Researcher: The target is a bacterial addiction module toxin of the HicA family: MTAKELRHILKAKGCVEVRQNGSHLMVRCGNCPTVIPVHAGEDIGPGLLRKIERQLEPCLGKGWLK

The starting binder is an antibody Fv: VH: QVQLVQSGAEVKKPGASVKVSCKASGYTFTDSDIHWVRQAPGQGLEWMGYILIKVGLTKYHQNFKDRVTMTRDTSISTAYMELSRLRSDDTAVYYCARGSPDDDDNYQLAYWGQGTTVTVSS VL: DIVMSQSPSSLSASVGDRVTITCKSSQSLSIEGMNVTFLAWYQQKPGKSPKLLIYWASNRASGVPDRFSGSGSGTDFTLTISSLQPEDFATYYCQQDAYVTTFGQGTKLEIK

Co-folded model of the target and the binder:
């Protein structure tokens, strides 16, 4: 999954892109924060994607990405 | 117990296709993703891609994206990897692997199929 | 792709030896805000599937003997076998999954 694809999904779910620090984009879904690496078009790996999914579960619901 | 059981060995000619199956048991198949990893004789592990079982979304490594198709049939808890336009350097053992244990927030390839040997020769 | 470089490519050691295998990634595998490092180690014996040993750089997987330990952060990682046993003859791979999954080229461990 690309950062662009994930950002699109999160925007559709009402999440807000808070700020970008270097290659890391901070995103907030209600009170749940996460970080997306965005520069150079890097694909998000399955391990990182799982951590993002888990960080946002309290606000987006269990299995929100699946 | 979690098990991944793969289809048997295949011998193919250059230009043909192969479809390897991976039958899962011991967990809820739709709550996982299946990765495909190959290993040529005497060589290291090469990641090919994965499929998100619930939605059927695939991600392929750039080296395979023009030739690989990953699918699943949730009614029989089976994932498939099809590789087309085979050439001799596709000779390898092909593994399926399940990411993360159930109910765990870590992601790891903890469960592997037994491997499927594909030989491509004239 | 993220390059994972292992050292050495092969080694021979005796039962009871302490063995260290290293892995270096071309980019940091520690992501701000994640509290984990996306690095795993696998053992593969001839003719067998890979077996997960270590995840998140330092956590032993279920059923893995205490003699196996992992350490490191950022780009530099080690797998240590504190007292080598005959059954530890295998090839060892590091793997990252912060980005598109890649494996190291492997380290073949031979028992003298």
């Amino acid at each position: 999954m690309t950062a662009k694809e994930l950002r699109h999904i999160l925007k559709a779910k009402g999440c807000v892109e808070v700020r970008q620090n270097g290659s890391h984009l901070m995103v907030r879904c209600g009170n749940c924060p996460t970080v997306i690496p965005v520069h150079a078009g890097e694909d998000i790996g399955p391990g990182l994607l799982r951590k993002i999914e888990r960080q946002l579960e309290p606000c987006l619901g269990k299995g929100w990405l699946k | 117990q979690v098990q991944l059981v793969q289809s048997g060995a295949e011998v193919k000619k250059p230009g043909a296709s192969v479809k390897v199956s991976c039958k899962a048991s011991g967990y809820t198949f739709t709550d996982s993703d299946i990765h495909w990893v190959r290993q040529a004789p005497g060589q290291g592990l090469e990641w090919m891609g994965y499929i998100l079982i619930k939605v059927g979304l695939t991600k392929y490594h750039q080296n395979f994206k023009d030739r690989v198709t990953m699918t699943r049939d949730t009614s029989i808890s089976t994932a498939y990897m099809e590789l087309s336009r085979l050439r001799s350097d596709d000779t390898a053992v092909y593994y399926c692997a399940r990411g993360s244990p159930d109910d765990d927030d870590n992601y790891q390839l903890a469960y592997w199929g037994q491997g499927t040997t594909v030989t491509v020769s004239s | 792709d993220i390059v994972m470089s292992q050292s050495p490519s092969s080694l021979s050691a005796s039962v009871g030896d302490r063995v260290t295998i290293t892995c270096k990634s071309s980019q940091s595998l520690s992501i701000e805000g994640m509290n984990v490092t996306f690095l795993a180690w696998y053992q593969q014996k001839p003719g067998k599937s890979p077996k997960l040993l270590i995840y998140w750089a330092s956590n032993r997987a279920s059923g893995v003997p205490d003699r196996f330990s992992g350490s490191g952060s950022g780009t530099d990682f080690t797998l240590t076998i504190s007292s080598l046993q005959p059954e530890d003859f295998a090839t060892y791979y590091c793997q990252q999954d912060a980005y598109v999954t890649t494996f190291g080229q492997g380290t073949k461990l031979e028992i003298k």

Where do they meet?

Modeller: The structures and binding effects here are all computed, and none is an experimental measurement. Numbering is sequential along each chain. I mark antibody residues as heavy or light, and the rest belong to the target.

The site centres on a helix running from Pro46 through Gln55. Light CDR3 forms backbone hydrogen bonds with Gly45, Gly47 and Leu48, while light CDR1 lies against Leu48, Lys51 and Gln55. Heavy His35 and heavy Tyr107 meet Pro46, and the acidic heavy CDR3 faces Arg50 and Arg54.

Researcher: Would heavy Ser100Asn with light Ile31Phe tighten or loosen the grip on the target?

Modeller: Tighten it, by prediction, so this variant becomes the current lead. In CDR1, light Ile31 touches only Leu48, whereas the larger phenylalanine also reaches His24 and Pro37. Heavy position 100, in CDR3, has no consistent contact either way. Nearby, light Glu32 gains a salt bridge to Arg19 and the heavy Pro101 backbone bonds to Arg50, though light Met34 leaves Val35. Broader aromatic packing is a plausible cause, but the swaps can't be credited separately.

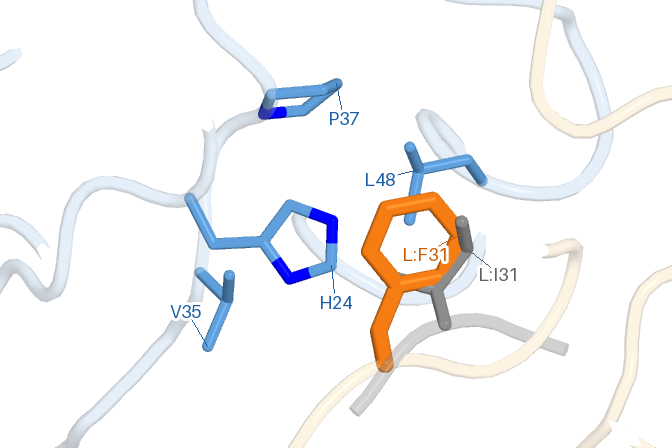
Light Ile31Phe, with the old side chain gray, the new one orange, and target His24, Val35, Pro37 and Leu48 blue. Only one of the repeated predictions is pictured each time, with dashes for its possible hydrogen bonds; the text goes by what most predictions agree on, which may be fewer bonds.

Researcher: Characterise the effect of heavy Asp105Thr.

Modeller: Neutral: predicted binding is about the same, and the current lead stays. This CDR3 aspartate pairs with Lys51, while threonine makes no lasting contact. Heavy Asp104 gains a salt bridge to Arg54, so neighbouring acids may compensate.

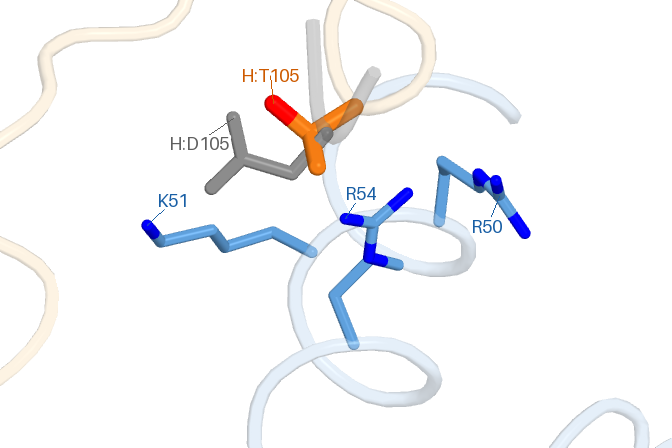
Heavy Asp105Thr with target Arg50, Lys51 and Arg54.

Researcher: Tell me if heavy Gly99Ala compromises binding.

Modeller: It doesn't; it is predicted to strengthen it, and the swap joins the current lead. Neither residue, at the base of heavy CDR3, keeps contact with the target. The variant even loses the heavy Asp102 backbone bond to Arg50 and the light Glu32 bridge to Arg19, so contacts don't explain the gain. Alanine may steady the loop by limiting backbone freedom.

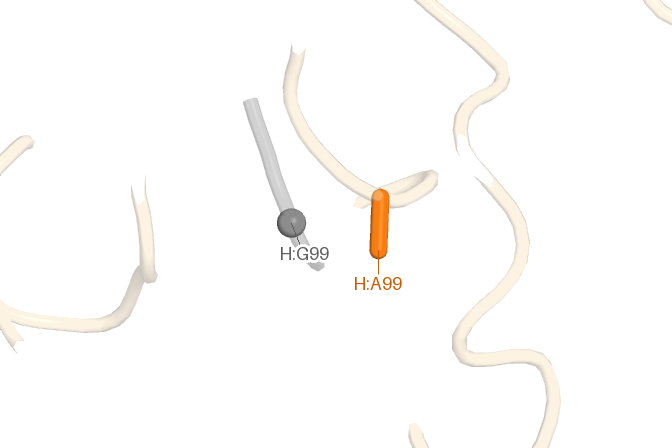
Heavy Gly99Ala, with no target residue close enough to draw.

Researcher: Is binding preserved with heavy Asp105Tyr and light Ser30Tyr?

Modeller: No, it's predicted to be reduced, and neither swap is kept. Heavy position 105 gives up its packing and salt bridge with Arg54, its partner in the current lead. Light position 30 only grazes Hisraw24 before and after. Along light CDR1, light Gly33 loses its backbone bond to Gln55 while light Met34 gains Ile52. Since threonine is tolerated at heavy 105, lost charge alone seems an unlikely cause, and either tyrosine's bulk could matter.

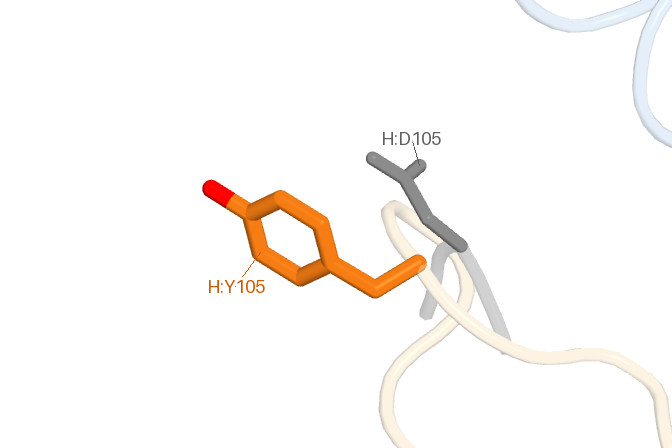
Heavy Asp105Tyr, with the old binder laid onto the new pose and no target residue near enough to draw.

Researcher: What would you expect light Met34Asp with light Ala98Leu to do to binding, if anything?

Modeller: Probably weaken it greatly, so the current lead stands. Light Met34 rests against Leu48, Lys51 and Gln55, and light Ala98 in CDR3 bonds backbone to backbone with Gly45. The variant can't be placed reliably, leaving its contacts unknown. A charge beside Leu48 or crowding near Gly45 could be responsible.

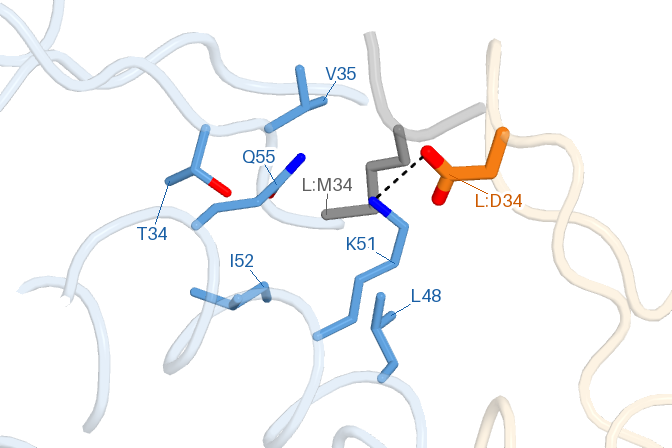
Light Met34Asp with target residues including Leu48, Lys51, Ile52 and Gln55.

Researcher: Would heavy Asp104Glu with light Met34Thr tighten or loosen the grip?

Modeller: Loosen it sharply, in the model, and both are dropped. The longer glutamate holds Arg54 but lacks the aspartate's salt bridge and backbone bond to Arg50. The short threonine retains Lys51 but no longer reaches Leu48 or Gln55, and light Tyr99 comes off Pro37. Both swaps shed contacts, so either could account for the decline.

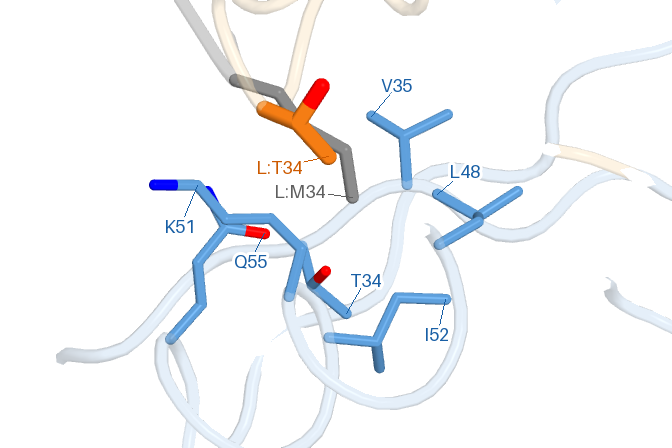
Light Met34Thr with target residues including Leu48, Lys51, Ile52 and Gln55.

Researcher: Characterise the effect of light Asp97Thr.

Modeller: Neutral: modelled binding hardly moves, and the swap isn't kept. This CDR3 position loses its packing against Pro46 and Gly47 but retains its backbone bonds to Gly47 and Leu48, which probably matter more. Elsewhere, heavy His35 leaves Pro46, while new polar contacts to Arg50 and Arg19 may offset the losses.

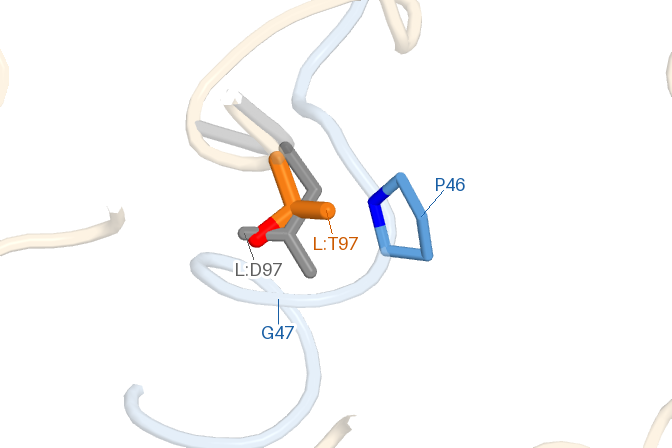
Light Asp97Thr with target Pro46 and Gly47.

Researcher: Tell me if heavy His35Tyr compromises binding.

Modeller: Yes, predicted binding is badly compromised, so histidine stays. Both residues touch Pro46 from heavy CDR1, and light Glu32 even regains Arg19, so the contacts offer no explanation. The larger ring may fit poorly among the surrounding antibody residues.

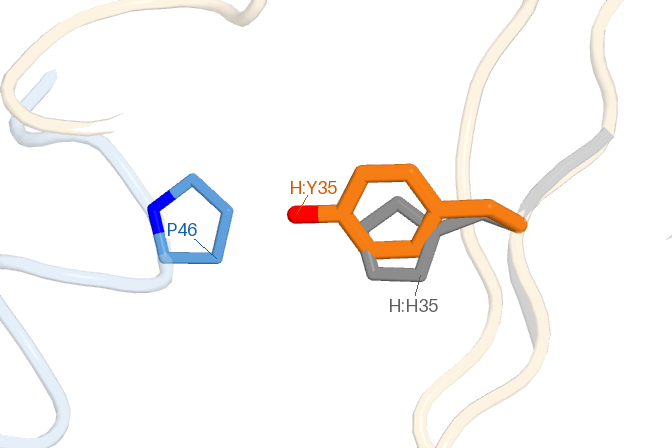
Heavy His35Tyr with target Pro46.

Researcher: Is binding preserved with heavy Tyr107Arg and light Tyr99His?

Modeller: No, it's computed to be greatly reduced, and the current lead is unchanged. In heavy CDR3, arginine covers Pro46, Gly47 and Arg50 as tyrosine does, but brings positive charge close to Arg50 and Lys66. In light CDR3, tyrosine lies against Pro37 and His39 and hydrogen-bonds to the latter, whereas histidine merely brushes the surface. Light Gln27 picks up a bond to His39. Repulsion and lost packing are both plausible causes.

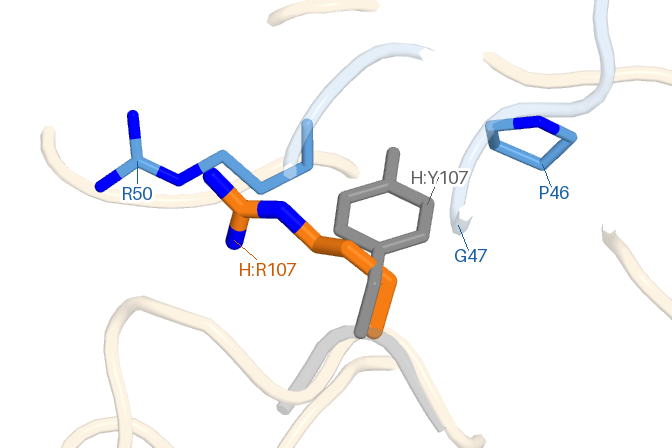
Heavy Tyr107Arg with target Pro46, Gly47 and Arg50.

Researcher: What would you expect from light Ala98Trp?

Modeller: Probably much weaker binding, so alanine remains. Its backbone bond to Gly45 holds it close to the target, and with tryptophan no dependable binding arrangement emerges. I infer there is little room here, which also fits the variant carrying leucine.

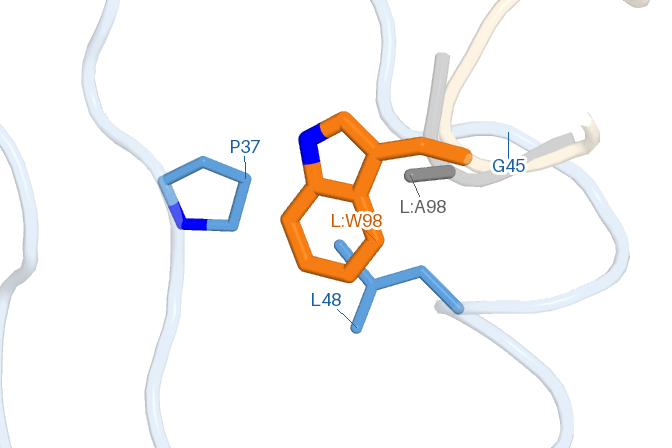
Light Ala98Trp laid onto the earlier design's pose, with target Pro37, Gly45 and Leu48.

Researcher: Would light Tyr99Lys tighten or loosen the grip?

Modeller: Loosen it considerably, by prediction, and it is set aside. Lysine trades the ring's contacts with Pro37 and His39 for packing and a salt bridge with Glu42. Light Phe31 also loses Pro37 and light Met34 loses Gln55, though heavy Asp103 gains a backbone bond to Arg54. The new charge pair apparently can't replace the tyrosine's fit.

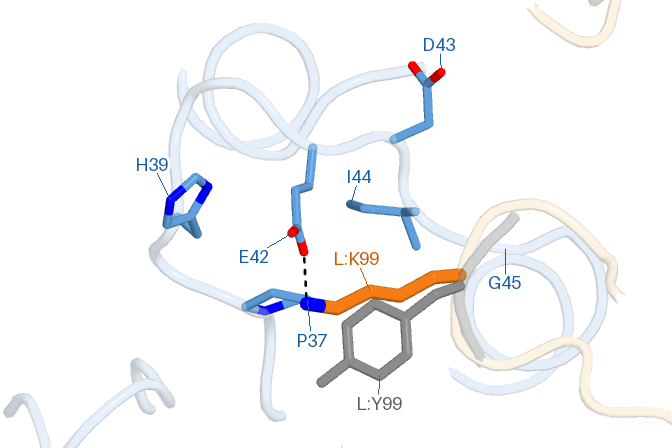
Light Tyr99Lys with target residues including Pro37, His39 and Glu42.

Researcher: Characterise the effect of light Ser30Thr.

Modeller: Neutral: expected binding is essentially unaltered, and serine stays. Both small hydroxyl side chains only skim His24, so the extra methyl group seems to have little to act on.

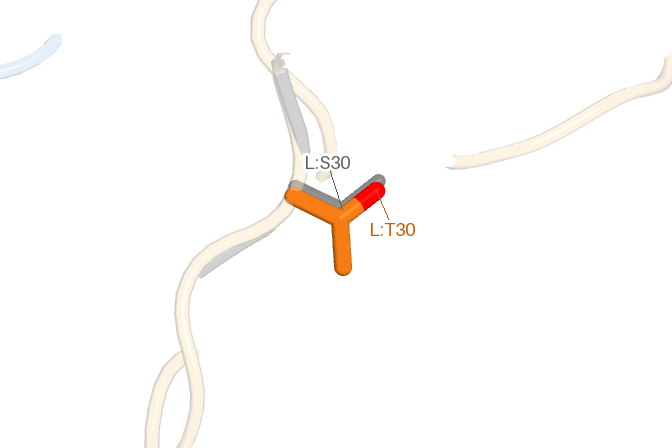
Light Ser30Thr, with no target residue close enough to draw.

Researcher: Tell me if light Thr101Ile compromises binding.

Modeller: It doesn't; modelled binding strengthens, and this variant becomes the current lead. Threonine in light CDR3 scarcely reaches Pro46, while isoleucine settles against its nonpolar ring, a likely source of the gain. Heavy His35 and light Asp97 lose their own contact with Pro46. Meanwhile, heavy Asn100 gains a backbone bond to Arg50, and heavy Asp102 engages both Arg50 and Arg54.

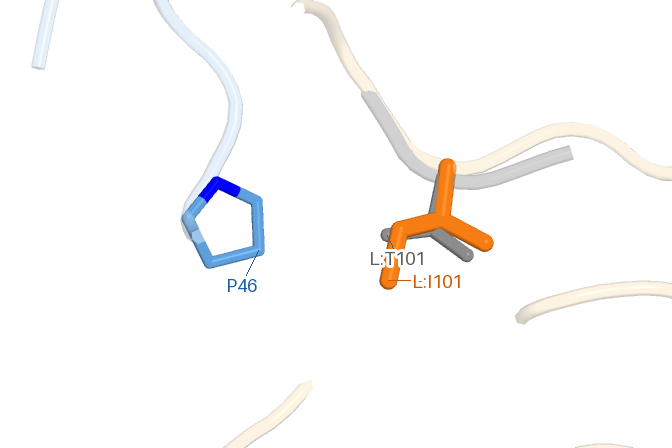
Light Thr101Ile with target Pro46.

Researcher: Is binding preserved in the light Val36Pro variant?

Modeller: No, it's predicted to be reduced, so valine stays. Both touch Lys51 from light CDR1. Heavy Asp103 loses its backbone bond to Arg54, but heavy Asp105 gains Lys51 and light Val100 gains Asp43, so the contacts give no clear reason. Proline may constrain the loop unfavourably.

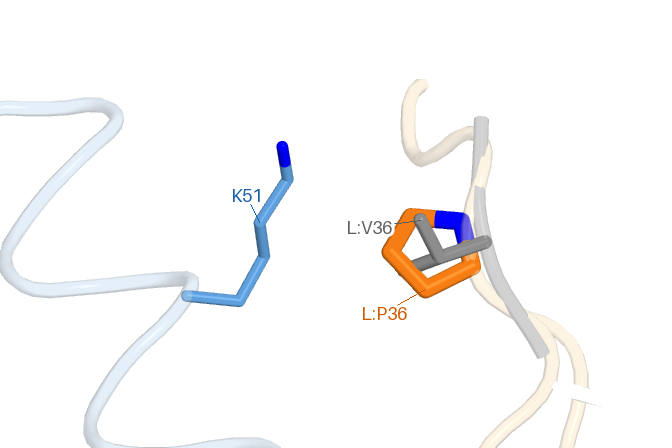
Light Val36Pro with target Lys51.

Researcher: What would you expect light Thr37Val to do, if anything?

Modeller: Probably nothing to predicted binding, and it isn't carried forward. These similarly shaped CDR1 residues make no persistent target contact. Heavy Asp103 again loses its bond to Arg54, here without apparent cost.

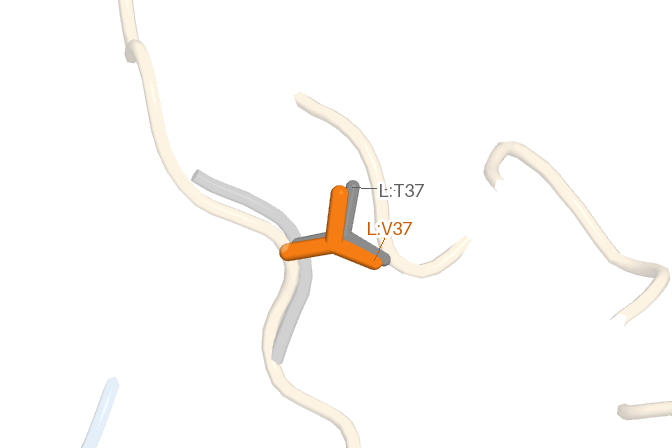
Light Thr37Val, with no target residue near enough to draw.

Researcher: Would light Asp97Asn tighten or loosen the grip?

Modeller: Neither, the prediction suggests, so aspartate stays. Asparagine keeps the packing against Gly47 and the backbone bonds to Gly47 and Leu48, although heavy Asn100 and heavy Asn106 lose backbone bonds to Arg50. As with threonine, the charge at this position appears dispensable.

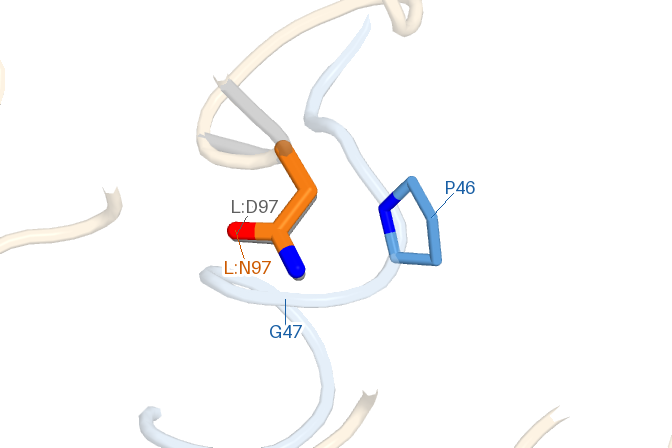
Light Asp97Asn with target Pro46 and Gly47.

Researcher: Characterise the effect of heavy Asp104Trp with heavy Asp105Trp.

Modeller: Unfavourable: predicted binding suffers severely, and neither is kept. In the current lead, heavy Asp104 makes backbone bonds to Arg50 and Arg54, and heavy Asp105 forms a salt bridge with Arg54. The variant's placement is too uncertain to assign contacts. Replacing small acids with bulky rings probably spoils the loop's match to this basic patch, though neither swap is isolated.

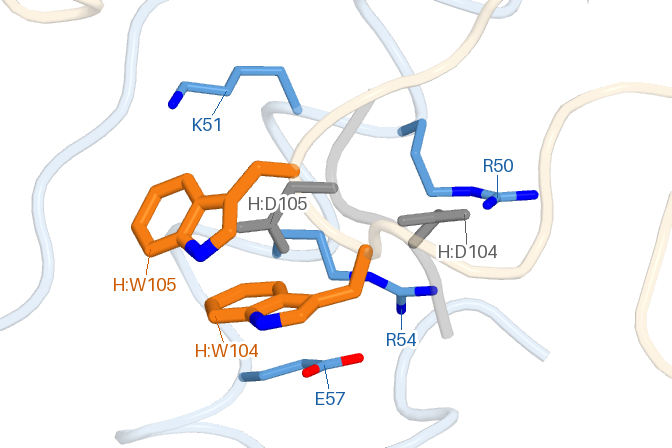
Heavy Asp104Trp and heavy Asp105Trp with target Arg50, Lys51, Arg54 and Glu57.

Researcher: Which design comes out best overall?

Modeller: The one carrying heavy Gly99Ala, heavy Ser100Asn, light Ile31Phe and light Thr101Ile. It is predicted to bind far better than the start, with a confidently modelled interface. Its sequence is: VH: QVQLVQSGAEVKKPGASVKVSCKASGYTFTDSDIHWVRQAPGQGLEWMGYILIKVGLTKYHQNFKDRVTMTRDTSISTAYMELSRLRSDDTAVYYCARANPDDDDNYQLAYWGQGTTVTVSS VL: DIVMSQSPSSLSASVGDRVTITCKSSQSLSFEGMNVTFLAWYQQKPGKSPKLLIYWASNRASGVPDRFSGSGSGTDFTLTISSLQPEDFATYYCQQDAYVITFGQGTKLEIK

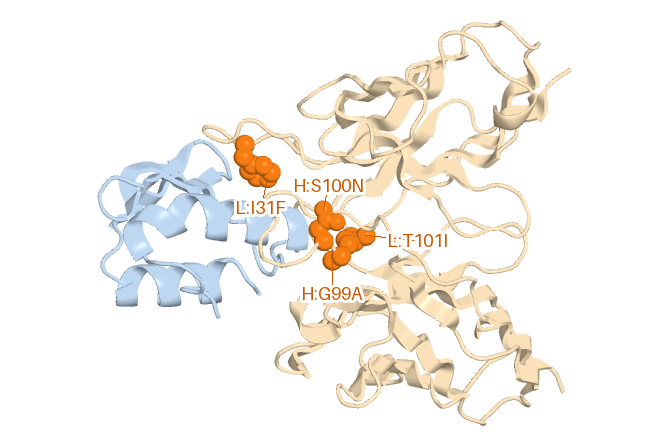
The whole final complex, with the target pale blue, the binder pale orange and side chains that differ from the start as orange spheres.

Researcher: What does this target want from a binder?

Modeller: The predictions favour nonpolar and aromatic cover around the start of the helix. Light Ile101, heavy Tyr50 and heavy Tyr107 meet Pro46, while light Phe31, light Met34 and light Phe38 gather around Leu48. Light position 99 does best as tyrosine, against Pro37 and His39. Light positions 97 and 98 supply backbone bonds: the former accepts aspartate, asparagine or threonine, while the latter seems to need a small side chain.

They also favour an acidic heavy CDR3 offering carboxylates and backbone oxygens to Arg50 and Arg54, with alanine rather than glycine at heavy 99, although the charge at heavy 105 can be spared.

They argue against tryptophan at light 98, lysine at light 99, proline at light 36 and tyrosine at heavy 35. Less certainly, because those swaps come in pairs, they discourage short polar residues at light 34, positive charge at heavy 107, and larger side chains at heavy 104 and 105.